# A minibinder for a GHMP kinase

The target is a GHMP kinase from Flavobacteriaceae.

Target sequence: MEQTFYSHGKLLLTAEYLVLDGAKALALPSKMGQFLHVKTIPKPQIIWTSFDVDNSVWFQDILPFEAIINSQADANSEPSIKQTLLAILHEAYKLNPLFLSEKNGYEVQTTLTFSRHWGLGTSSTLINNIAQWTQTNAYLLLQNSFGGSGYDIACAKHKQPIVYELQHGNPKVTPVFFRPHFTANIYFLYLNQKQSSKTAIANYRKKQHDLDDEVPKINQITQSLLEANDLNLFANLLEKHENLMSTILEIQTVKEYLFADFDGVVKSLGAWGGDFVMVVCRQNPAAYFKAKGYPVLIPYDNMIL

Starting binder sequence: MSLREFIRRFVLKYKDDSVQLQMFLIAMFFELYGDSVSEENKEGRLKELKEFFREKQENPDMTEEETVERLLEIFKKYS

Folding the sequences together gives this model.
């Protein structure tokens, strides 16, 4: 018996930080993600192999059912990859004991369709795949995971753009239509280095009580992005969002810091200082970014589901 | 895993990113416990989490164990 599961990564386009203050956050599903392949074997163990995008093995182990069933979490130290995987599978067993009740075991192979260093949701896609395989709640498995964004799991059920918001203390995920016709002018650029989020967080927290006027501005930008039918309007909205967040966080935009002479818009994604930025421009920018030392540029239609 | 152990694990994991910790805790507690918690208590929890994380930022000497205990108190109060 063979089963295959695939979960998509997610990219947060708007309202980073301010979603905690009630702003509406637009998130886009990536074509990139993680496979989990499961095949039955005649021995009560799990043979686990994880492959990176280039098919190199980055983790391999044999997990006897006994080790999974008897696993105990240690909240006082940071666990190894193996200990974390055992803890996730142990939780799946607790939630669904039939998962390990067969005298047959499993050969499990995971495959990333992006570099595991790219930060596109290696943990959240794995957790969602394991939850589907074991027929368990992904959030319960996540408590033992390698980490990840909580909204990634909340959004993992959707293969389309979503708006995430906190409504009356509750996360609310609303599927939306987002399909710009000008995607040939949109790219994603991989940055080789990150800035620390500590300064951004500190400045956000100092201003958090003063953000009542900013949340409606972000909400209007999010709504206007969903409705934009013009490349110039779309680019201007992204730049407005980037500048607004730069003011709130008191940090330079990526464009100001790295790409000041670029003819186009550079928009941070997620928590600012993430691995990818969105680029909007009239001319193919590959030569420009390659000359600056950033050769990994992904067209919108190759990145977004 | 107990609620305390759950909170401790993520406090340690996100020790350098309190915004991610806050978003994660809101999502996790909504999904895991939301059906049993009143709307008033959900709003109260959100408000107290916001105040707590601001306090934590202003008090860099707060230990990880203090953070765990304060978060646990908030979630128990609004259960």
């Amino acid at each position: 018996m063979e089963q295959t599961f695939y979960s998509h990564g997610k990219l947060l386009l708007t309202a980073e930080y301010l979603v905690l203050d009630g702003a509406k956050a637009l998130a886009l599903p990536s074509k990139m993600g993680q496979f989990l392949h499961v095949k039955t074997i005649p021995k009560p163990q799990i043979i686990w192999t994880s492959f990176d995008v280039d098919n190199s093995v980055w983790f391999q182990d044999i997990l006897p059912f006994e080790a999974i069933i008897n696993s105990q979490a240690d909240a006082n130290s940071e666990p190894s990859i193996k200990q974390t995987l055992l803890a996730i599978l142990h939780e799946a067993y607790k939630l669904n004991p039939l998962f390990l009740s067969e005298k047959n075991g499993y050969e499990v192979q995971t495959t990333l369709t992006f570099s595991r260093h790219w930060g596109l949701g290696t943990s959240s896609t794995l957790i969602n795949n394991i939850a589907q395989w074991t027929q368990t709640n992904a959030y319960l498995l996540l408590q033992n995971s390698f980490g990840g964004s909580g909204y990634d799991i909340a959004c993992a059920k959707h293969k389309q753009p979503i708006v995430y918001e906190l409504q009356h203390g509750n996360p609310k995920v609303t599927p939306v239509f987002f399909r710009p016709h000008f995607t040939a002018n949109i790219y994603f650029l991989y940055l080789n280095q990150k800035q620390s989020s500590k300064t951004a967080i500190a400045n956000y927290r100092k201003k958090q009580h003063d953000l009542d006027d900013e949340v409606p501005k972000i909400n209007q930008i999010t709504q206007s992005l969903l409705e934009a039918n013009d490349l110039n309007l779309f680019a201007n909205l992204l730049e407005k969002h980037e500048n607004l967040m730069s003011t709130i966080l008191e940090i330079q935009t990526v464009k100001e810091y790295l790409f000041a002479d670029f003819d186009g818009v550079v928009k941070s994604l997620g928590a600012w200082g993430g691995d990818f930025v969105m680029v909007v421009c009239r001319q193919n920018p590959a030569a420009y970014f390659k000359a600056k030392g950033y050769p990994v540029l992904i067209p919108y239609d190759n990145m977004i589901l | 895993m107990s609620l305390r152990e759950f909170i401790r694990r993520f406090v340690l994991k996100y020790k350098d990113d309190s915004v991610q910790l806050q978003m994660f805790l809101i999502a996790m507690f909504f999904e895991l416990y939301g059906d049993s918690v009143s709307e008033e208590n959900k709003e109260g929890r959100l408000k107290e989490l916001k105040e707590f994380f601001r306090e934590k930022q202003e008090n860099p000497d707060m230990t990880e164990e203090e953070t765990v205990e304060r978060l646990l108190e908030i979630f128990k109060k609004y259960s």

Nothing here has been measured: the structures and the effects on binding are all a model's predictions.

## The first two helices

Step 1 makes two replacements in the binder, phenylalanine 6 to leucine and phenylalanine 30 to histidine. Phe6, in helix 1, rests on the target's Gln143, while Phe30, in helix 2, covers the target's Asn170 and Pro171. The predicted effect on binding, judged against the starting design, is an improvement, and this variant becomes the incumbent, the design on which further replacements are made. Leu6 only grazes Gln143, while His30 keeps both neighbours and adds a hydrogen bond to Asn170. A polar ring plausibly suits that amide, but neither replacement can take the credit alone.

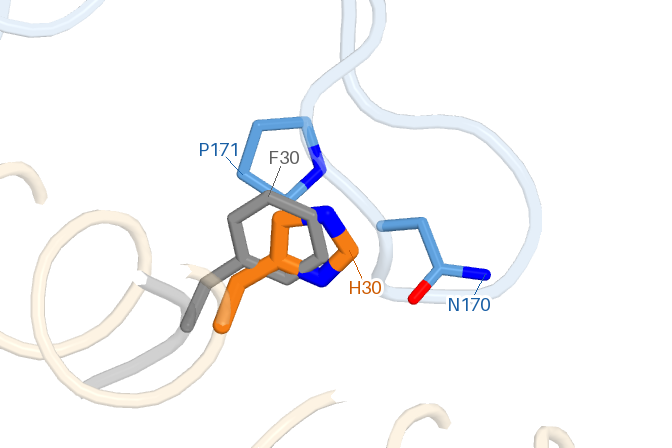
Phenylalanine 30 to histidine beside target Asn170 and Pro171, with the old side chain gray, the new one orange and target residues blue. Only one of the repeated predictions is pictured each time, with dashes for its possible hydrogen bonds; only those that persist from model to model count as bonds in the text.

Step 2 changes glutamate 31 to lysine in helix 2, where the glutamate lies against the target's Tyr139. With lysine introduced, the predicted affinity falls, so Glu31 stays. Lys31 still touches Tyr139, which points to charge as the likelier cause: the target's Lys157 is nearby and should prefer an acidic neighbour.

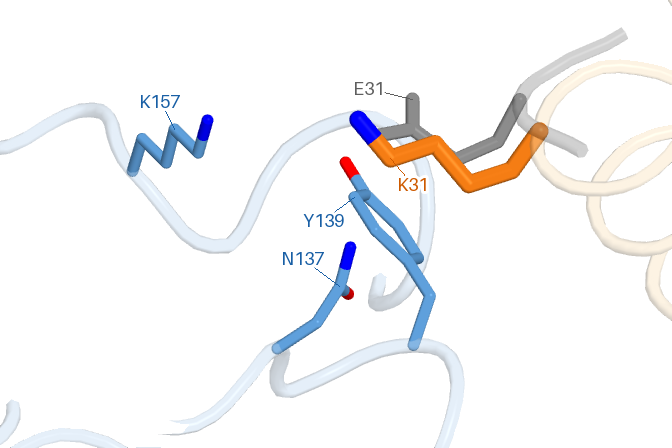
Glutamate 31 to lysine, with target Asn137, Tyr139 and Lys157.

Step 3 takes methionine 1 to phenylalanine at the binder's N-terminus, which leans on the target's Gln143. The replacement reduces the modelled affinity and is dropped. Phe1 leaves Gln143 for the target's Ala73 and Asn144, and helix 2 loses some contact with target Tyr139. A rigid ring may settle here less easily than a flexible chain.

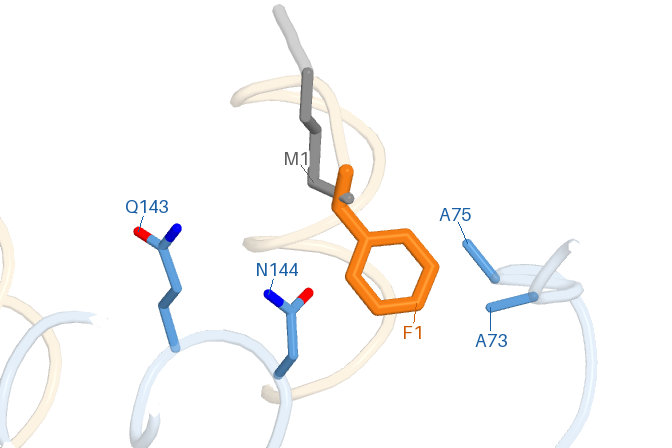
Methionine 1 to phenylalanine, with target Ala73, Gln143 and Asn144.

## Around the target's Arg205, Leu20 and His168

Step 4 changes phenylalanine 53 to methionine in helix 3, where the ring lies against the target's Arg205. Predicted binding strength seems lower than for the incumbent, which keeps Phe53. Met53 reaches the same arginine, but an aromatic face is probably the better partner for its flat, positively charged guanidinium group.

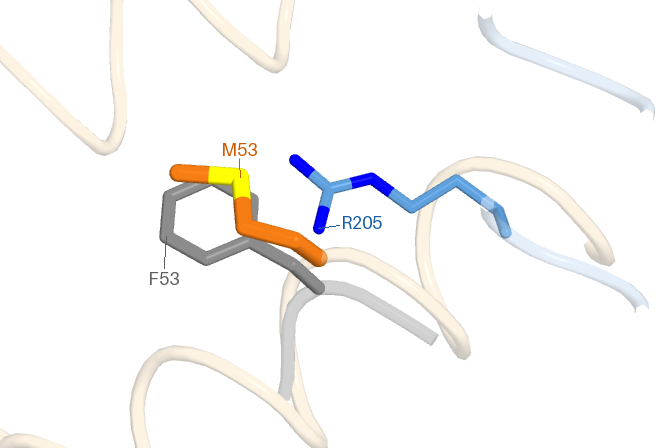
Phenylalanine 53 to methionine beside target Arg205.

Step 5 takes the binder's histidine 30 to methionine. The histidine touches target Asn170 and Pro171 and hydrogen-bonds to the former. The computed effect on binding, judged against the incumbent, is a reduction, and His30 stays. Met30 preserves both contacts without the hydrogen bond, suggesting that polarity or ring shape matters beyond simply filling the space.

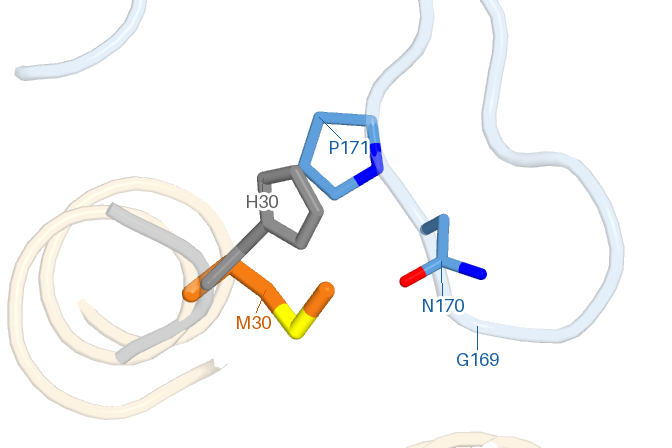
Histidine 30 to methionine, with target Gly169, Asn170 and Pro171.

Step 6 changes valine 19 to leucine near the start of helix 2. The valine nestles among the target's Tyr17, Leu20, Ile201 and Tyr204. With leucine introduced, the predicted affinity falls sharply, and Val19 is retained. Leu19 loses Tyr204, the binder's Asp17 comes away from Ile201, and contacts with target Tyr139 lapse farther along the helix. The pocket appears too tight for a longer side chain, which may prop the helix out of place.

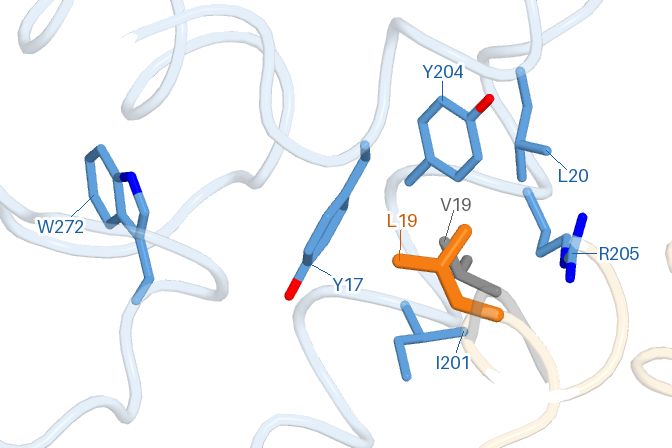
Valine 19 to leucine among target Tyr17, Leu20, Ile201 and Tyr204.

Step 7 takes isoleucine 26 to methionine in the middle of helix 2, where the isoleucine meets target Leu166 and Pro171. The replacement reduces the expected affinity and is set aside. Met26 trades Pro171 for target Gly169, while the binder's Lys42 loses touch with Gly169 and its Leu46 with Leu166. The longer chain may intrude on space that helix 3 uses.

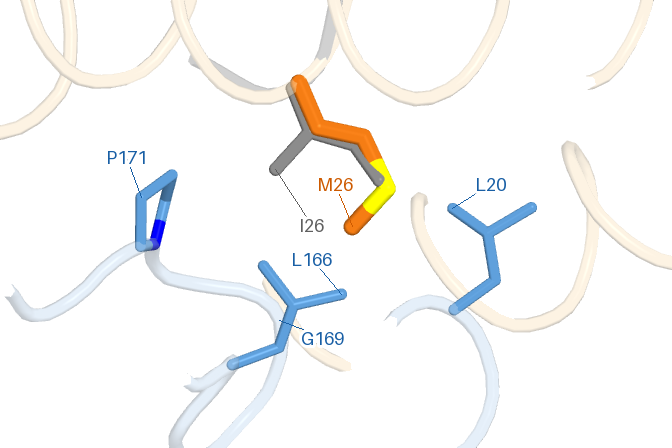
Isoleucine 26 to methionine, with target Leu166, Gly169 and Pro171.

Step 8 changes glutamate 43 to aspartate in helix 3, where the glutamate touches and hydrogen-bonds to the target's His168. Modelled binding strength seems about level with the incumbent, so Glu43 remains. Asp43 makes the same interactions, although a few contacts change elsewhere. Either acid can apparently serve this histidine.

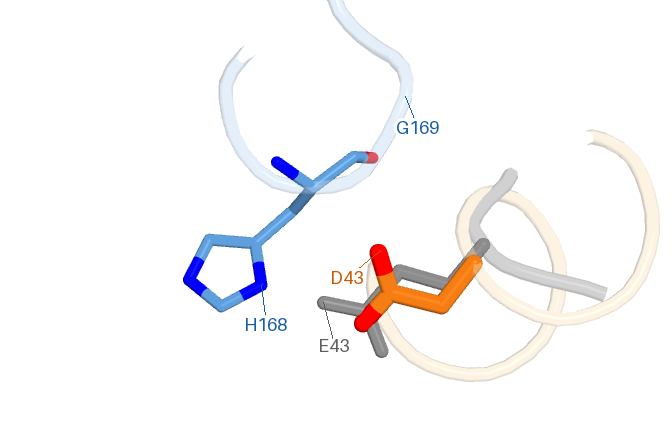
Glutamate 43 to aspartate, with target His168 and Gly169.

## Along the target's Gln143 and the glycine-rich loop

Step 9 takes arginine 9 to lysine in helix 1. In the incumbent, the arginine hydrogen-bonds to the target's Asn144. The predicted effect on binding is essentially neutral, and Arg9 is kept. Lys9 bonds to the same asparagine, so one long, basic donor seems able to stand in for another.

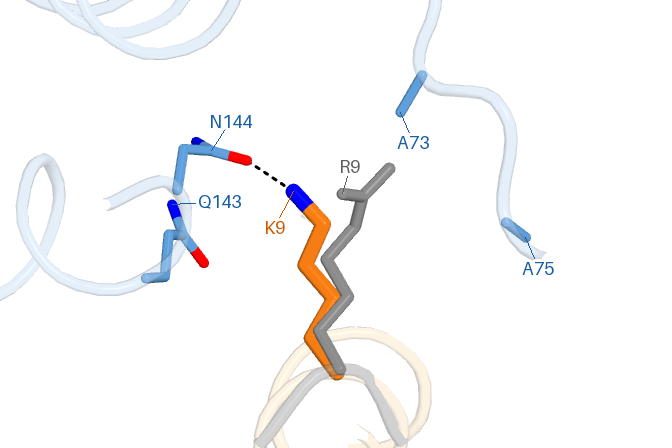
Arginine 9 to lysine, with target Ala75, Gln143 and Asn144.

Step 10 pairs leucine 6 to valine with lysine 13 to asparagine, both in helix 1. Leu6 just brushes target Gln143, while Lys13 lies against target Gly147 and hydrogen-bonds to the target's Ser145 and Leu142 backbone. With both introduced, the computed affinity holds roughly steady, and the incumbent stands. Val6 sits more fully on Gln143, whereas Asn13 hardly reaches Ser145. A gain may offset a loss, or neither may matter much; the pair cannot tell us which.

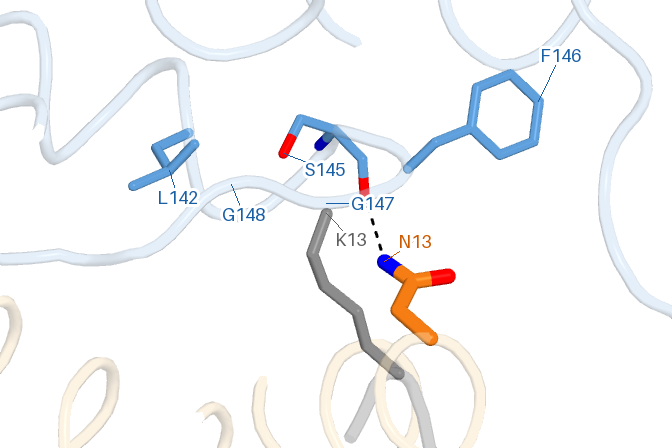
Lysine 13 to asparagine, with target Leu142, Ser145 and Gly147.

Step 11 changes the binder's arginine 9 to leucine, again replacing the hydrogen-bond partner of target Asn144. The replacement reduces the predicted affinity and is not kept. Leu9 rests on target Ala75 instead, and the binder's Lys13 loses its bond to target Ser145. With the binder seated this way, a small hydrophobic contact on Ala75 seems a poor return for the interactions given up.

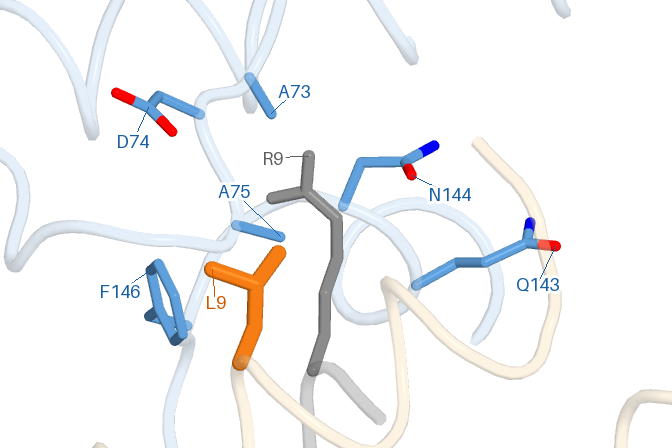
Arginine 9 to leucine, with target Ala75, Gln143 and Asn144.

Step 12 takes glutamine 20 to phenylalanine in helix 2, where the amide hydrogen-bonds to the target's Ser149. Computed binding strength seems lower than for the incumbent, and Gln20 stays. Phe20 finds no lasting partner, and the binder's Arg54 parts from target His209. The likely cost is a polar interaction lost with no packing to replace it.

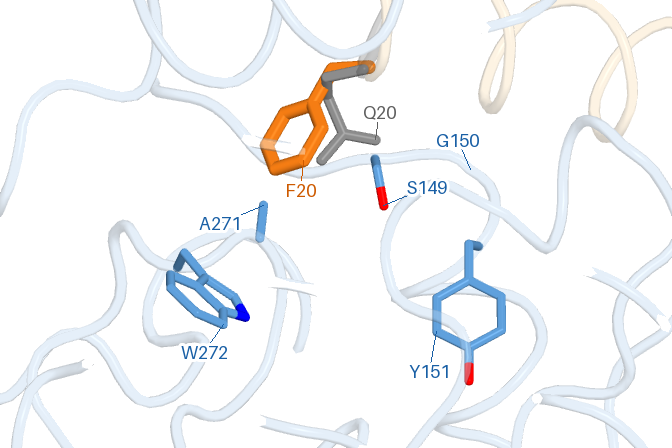
Glutamine 20 to phenylalanine, with target Ser149, Gly150 and Tyr151.

Step 13 changes phenylalanine 10 to tyrosine in helix 1, where the ring rests on target Gln143. The modelled effect on binding, judged against the incumbent, is a reduction, so Phe10 remains. Tyr10 keeps that contact and adds a hydrogen bond to the Gln143 backbone, but the binder's Phe24 and Met28 lose target Tyr139. The new bond may not repay the cost of stripping water from the hydroxyl and making room for it.

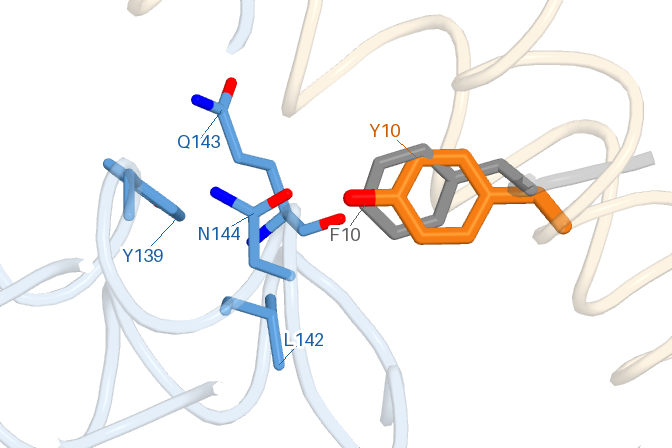
Phenylalanine 10 to tyrosine, with target Tyr139, Leu142 and Gln143.

Step 14 takes phenylalanine 24 to threonine in helix 2, where the ring spans the target's Tyr139, Leu142 and Gly150. With threonine introduced, the predicted affinity rises, and this variant becomes the incumbent. The binder shifts on the target: Thr24 lies against target Gly147 and Gly148, and the binder's Phe10 moves from target Gln143 to Gly147. Glycines leave their backbone exposed, and a small polar side chain probably allows a closer approach than a bulky ring does.

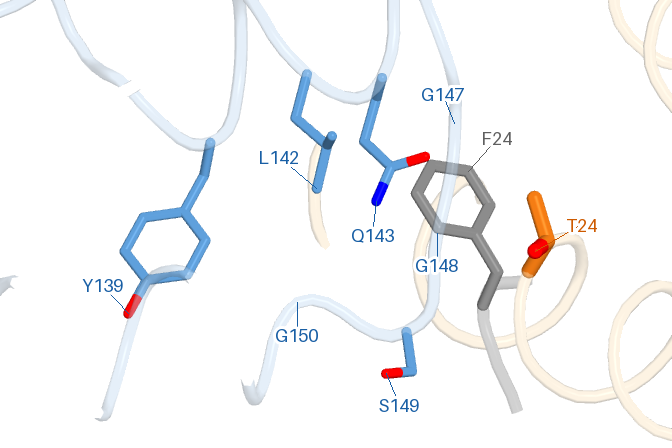
Phenylalanine 24 to threonine, with target Tyr139, Leu142, Gly147, Gly148 and Gly150.

Step 15 combines threonine 24 to phenylalanine with glutamate 43 to lysine. The binder's Thr24 sits on target Gly147 and Gly148, and its Glu43 hydrogen-bonds to target His168. The double replacement greatly reduces the expected affinity, and neither change is kept. Phe24 returns to its former neighbours, while Lys43 touches His168 without bonding to it. Undoing the previous gain probably explains part of the drop, and removing the acid may add to it, but this step does not separate the two.

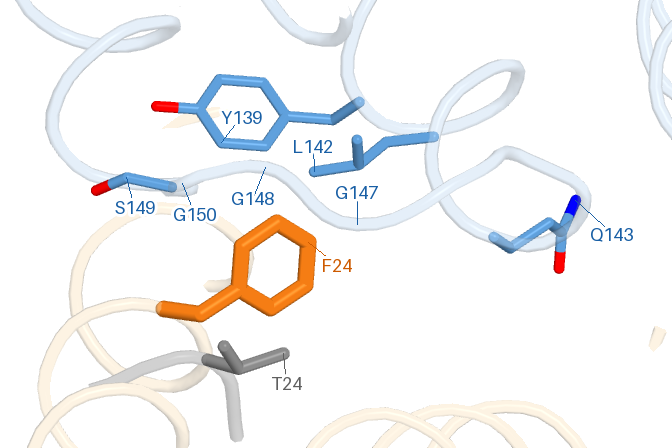
Threonine 24 to phenylalanine, with target Tyr139, Leu142, Gly147, Gly148 and Gly150.

Step 16 changes arginine 9 to proline in helix 1. In the incumbent's shifted pose, the arginine hydrogen-bonds to the backbone of target Asn144 and Ser145. Predicted binding strength seems higher than for the incumbent, and Pro9 is carried forward. The binder moves again, setting Pro9 on target Gln143, Phe10 on target Leu142 and Gln143, and Lys13 on Leu142. Proline often disrupts a helix, but here its compact ring may reseat helix 1 so that closer packing outweighs the lost bonds. Leucine brought no such benefit, though it was tried with Phe24 still present.

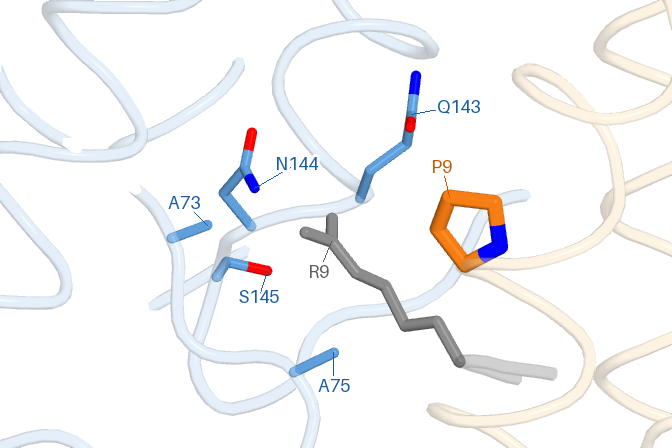
Arginine 9 to proline, with target Gln143, Asn144 and Ser145.

## The interface as a whole

The best design overall comes from step 16. It carries Leu6, Pro9, Thr24 and His30, and is predicted to bind far better than the starting design, with a confidently modelled interface.

Final binder sequence: MSLRELIRPFVLKYKDDSVQLQMTLIAMFHELYGDSVSEENKEGRLKELKEFFREKQENPDMTEEETVERLLEIFKKYS

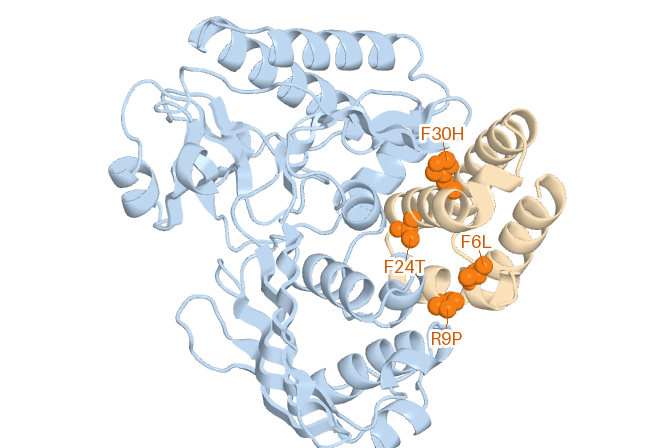
The whole final complex, with the target pale blue, the binder pale orange and the side chains that differ from the start as orange spheres.

The predictions favor a binder whose second helix fits the target closely with modestly sized side chains. Val19 fills the pocket formed by target Tyr17, Leu20, Ile201 and Tyr204, and the similarly branched Ile26 meets target Leu166 and Pro171. Along the glycine-rich loop they favor polar residues, with Gln20 bonding to target Ser149 and the small Thr24 bonding, in the final model, to the backbone of target Gly150. Helix 1 does best with Pro9 and Phe10 against the target's Leu142 and Gln143 patch, although proline was tried only alongside Thr24.

Around this core, the predictions prefer an aromatic ring at binder position 53 against target Arg205, an acid at 31 near target Lys157, and either acid at 43 for target His168. Glu31 forms a salt bridge with Lys157 in the final model. Histidine is preferred to methionine at binder position 30, but its hydrogen bond to target Asn170 is absent from that model, so ring shape may count as much as the bond.

The replacements to avoid, on these predictions, are longer side chains at binder positions 19 and 26, phenylalanine at 1, 20 or 24, leucine at 9, tyrosine at 10, and a positive charge at 31 or, less certainly, at 43. An extra hydrogen bond or a larger hydrophobic group seems worth having only if the rest of the binder stays well seated.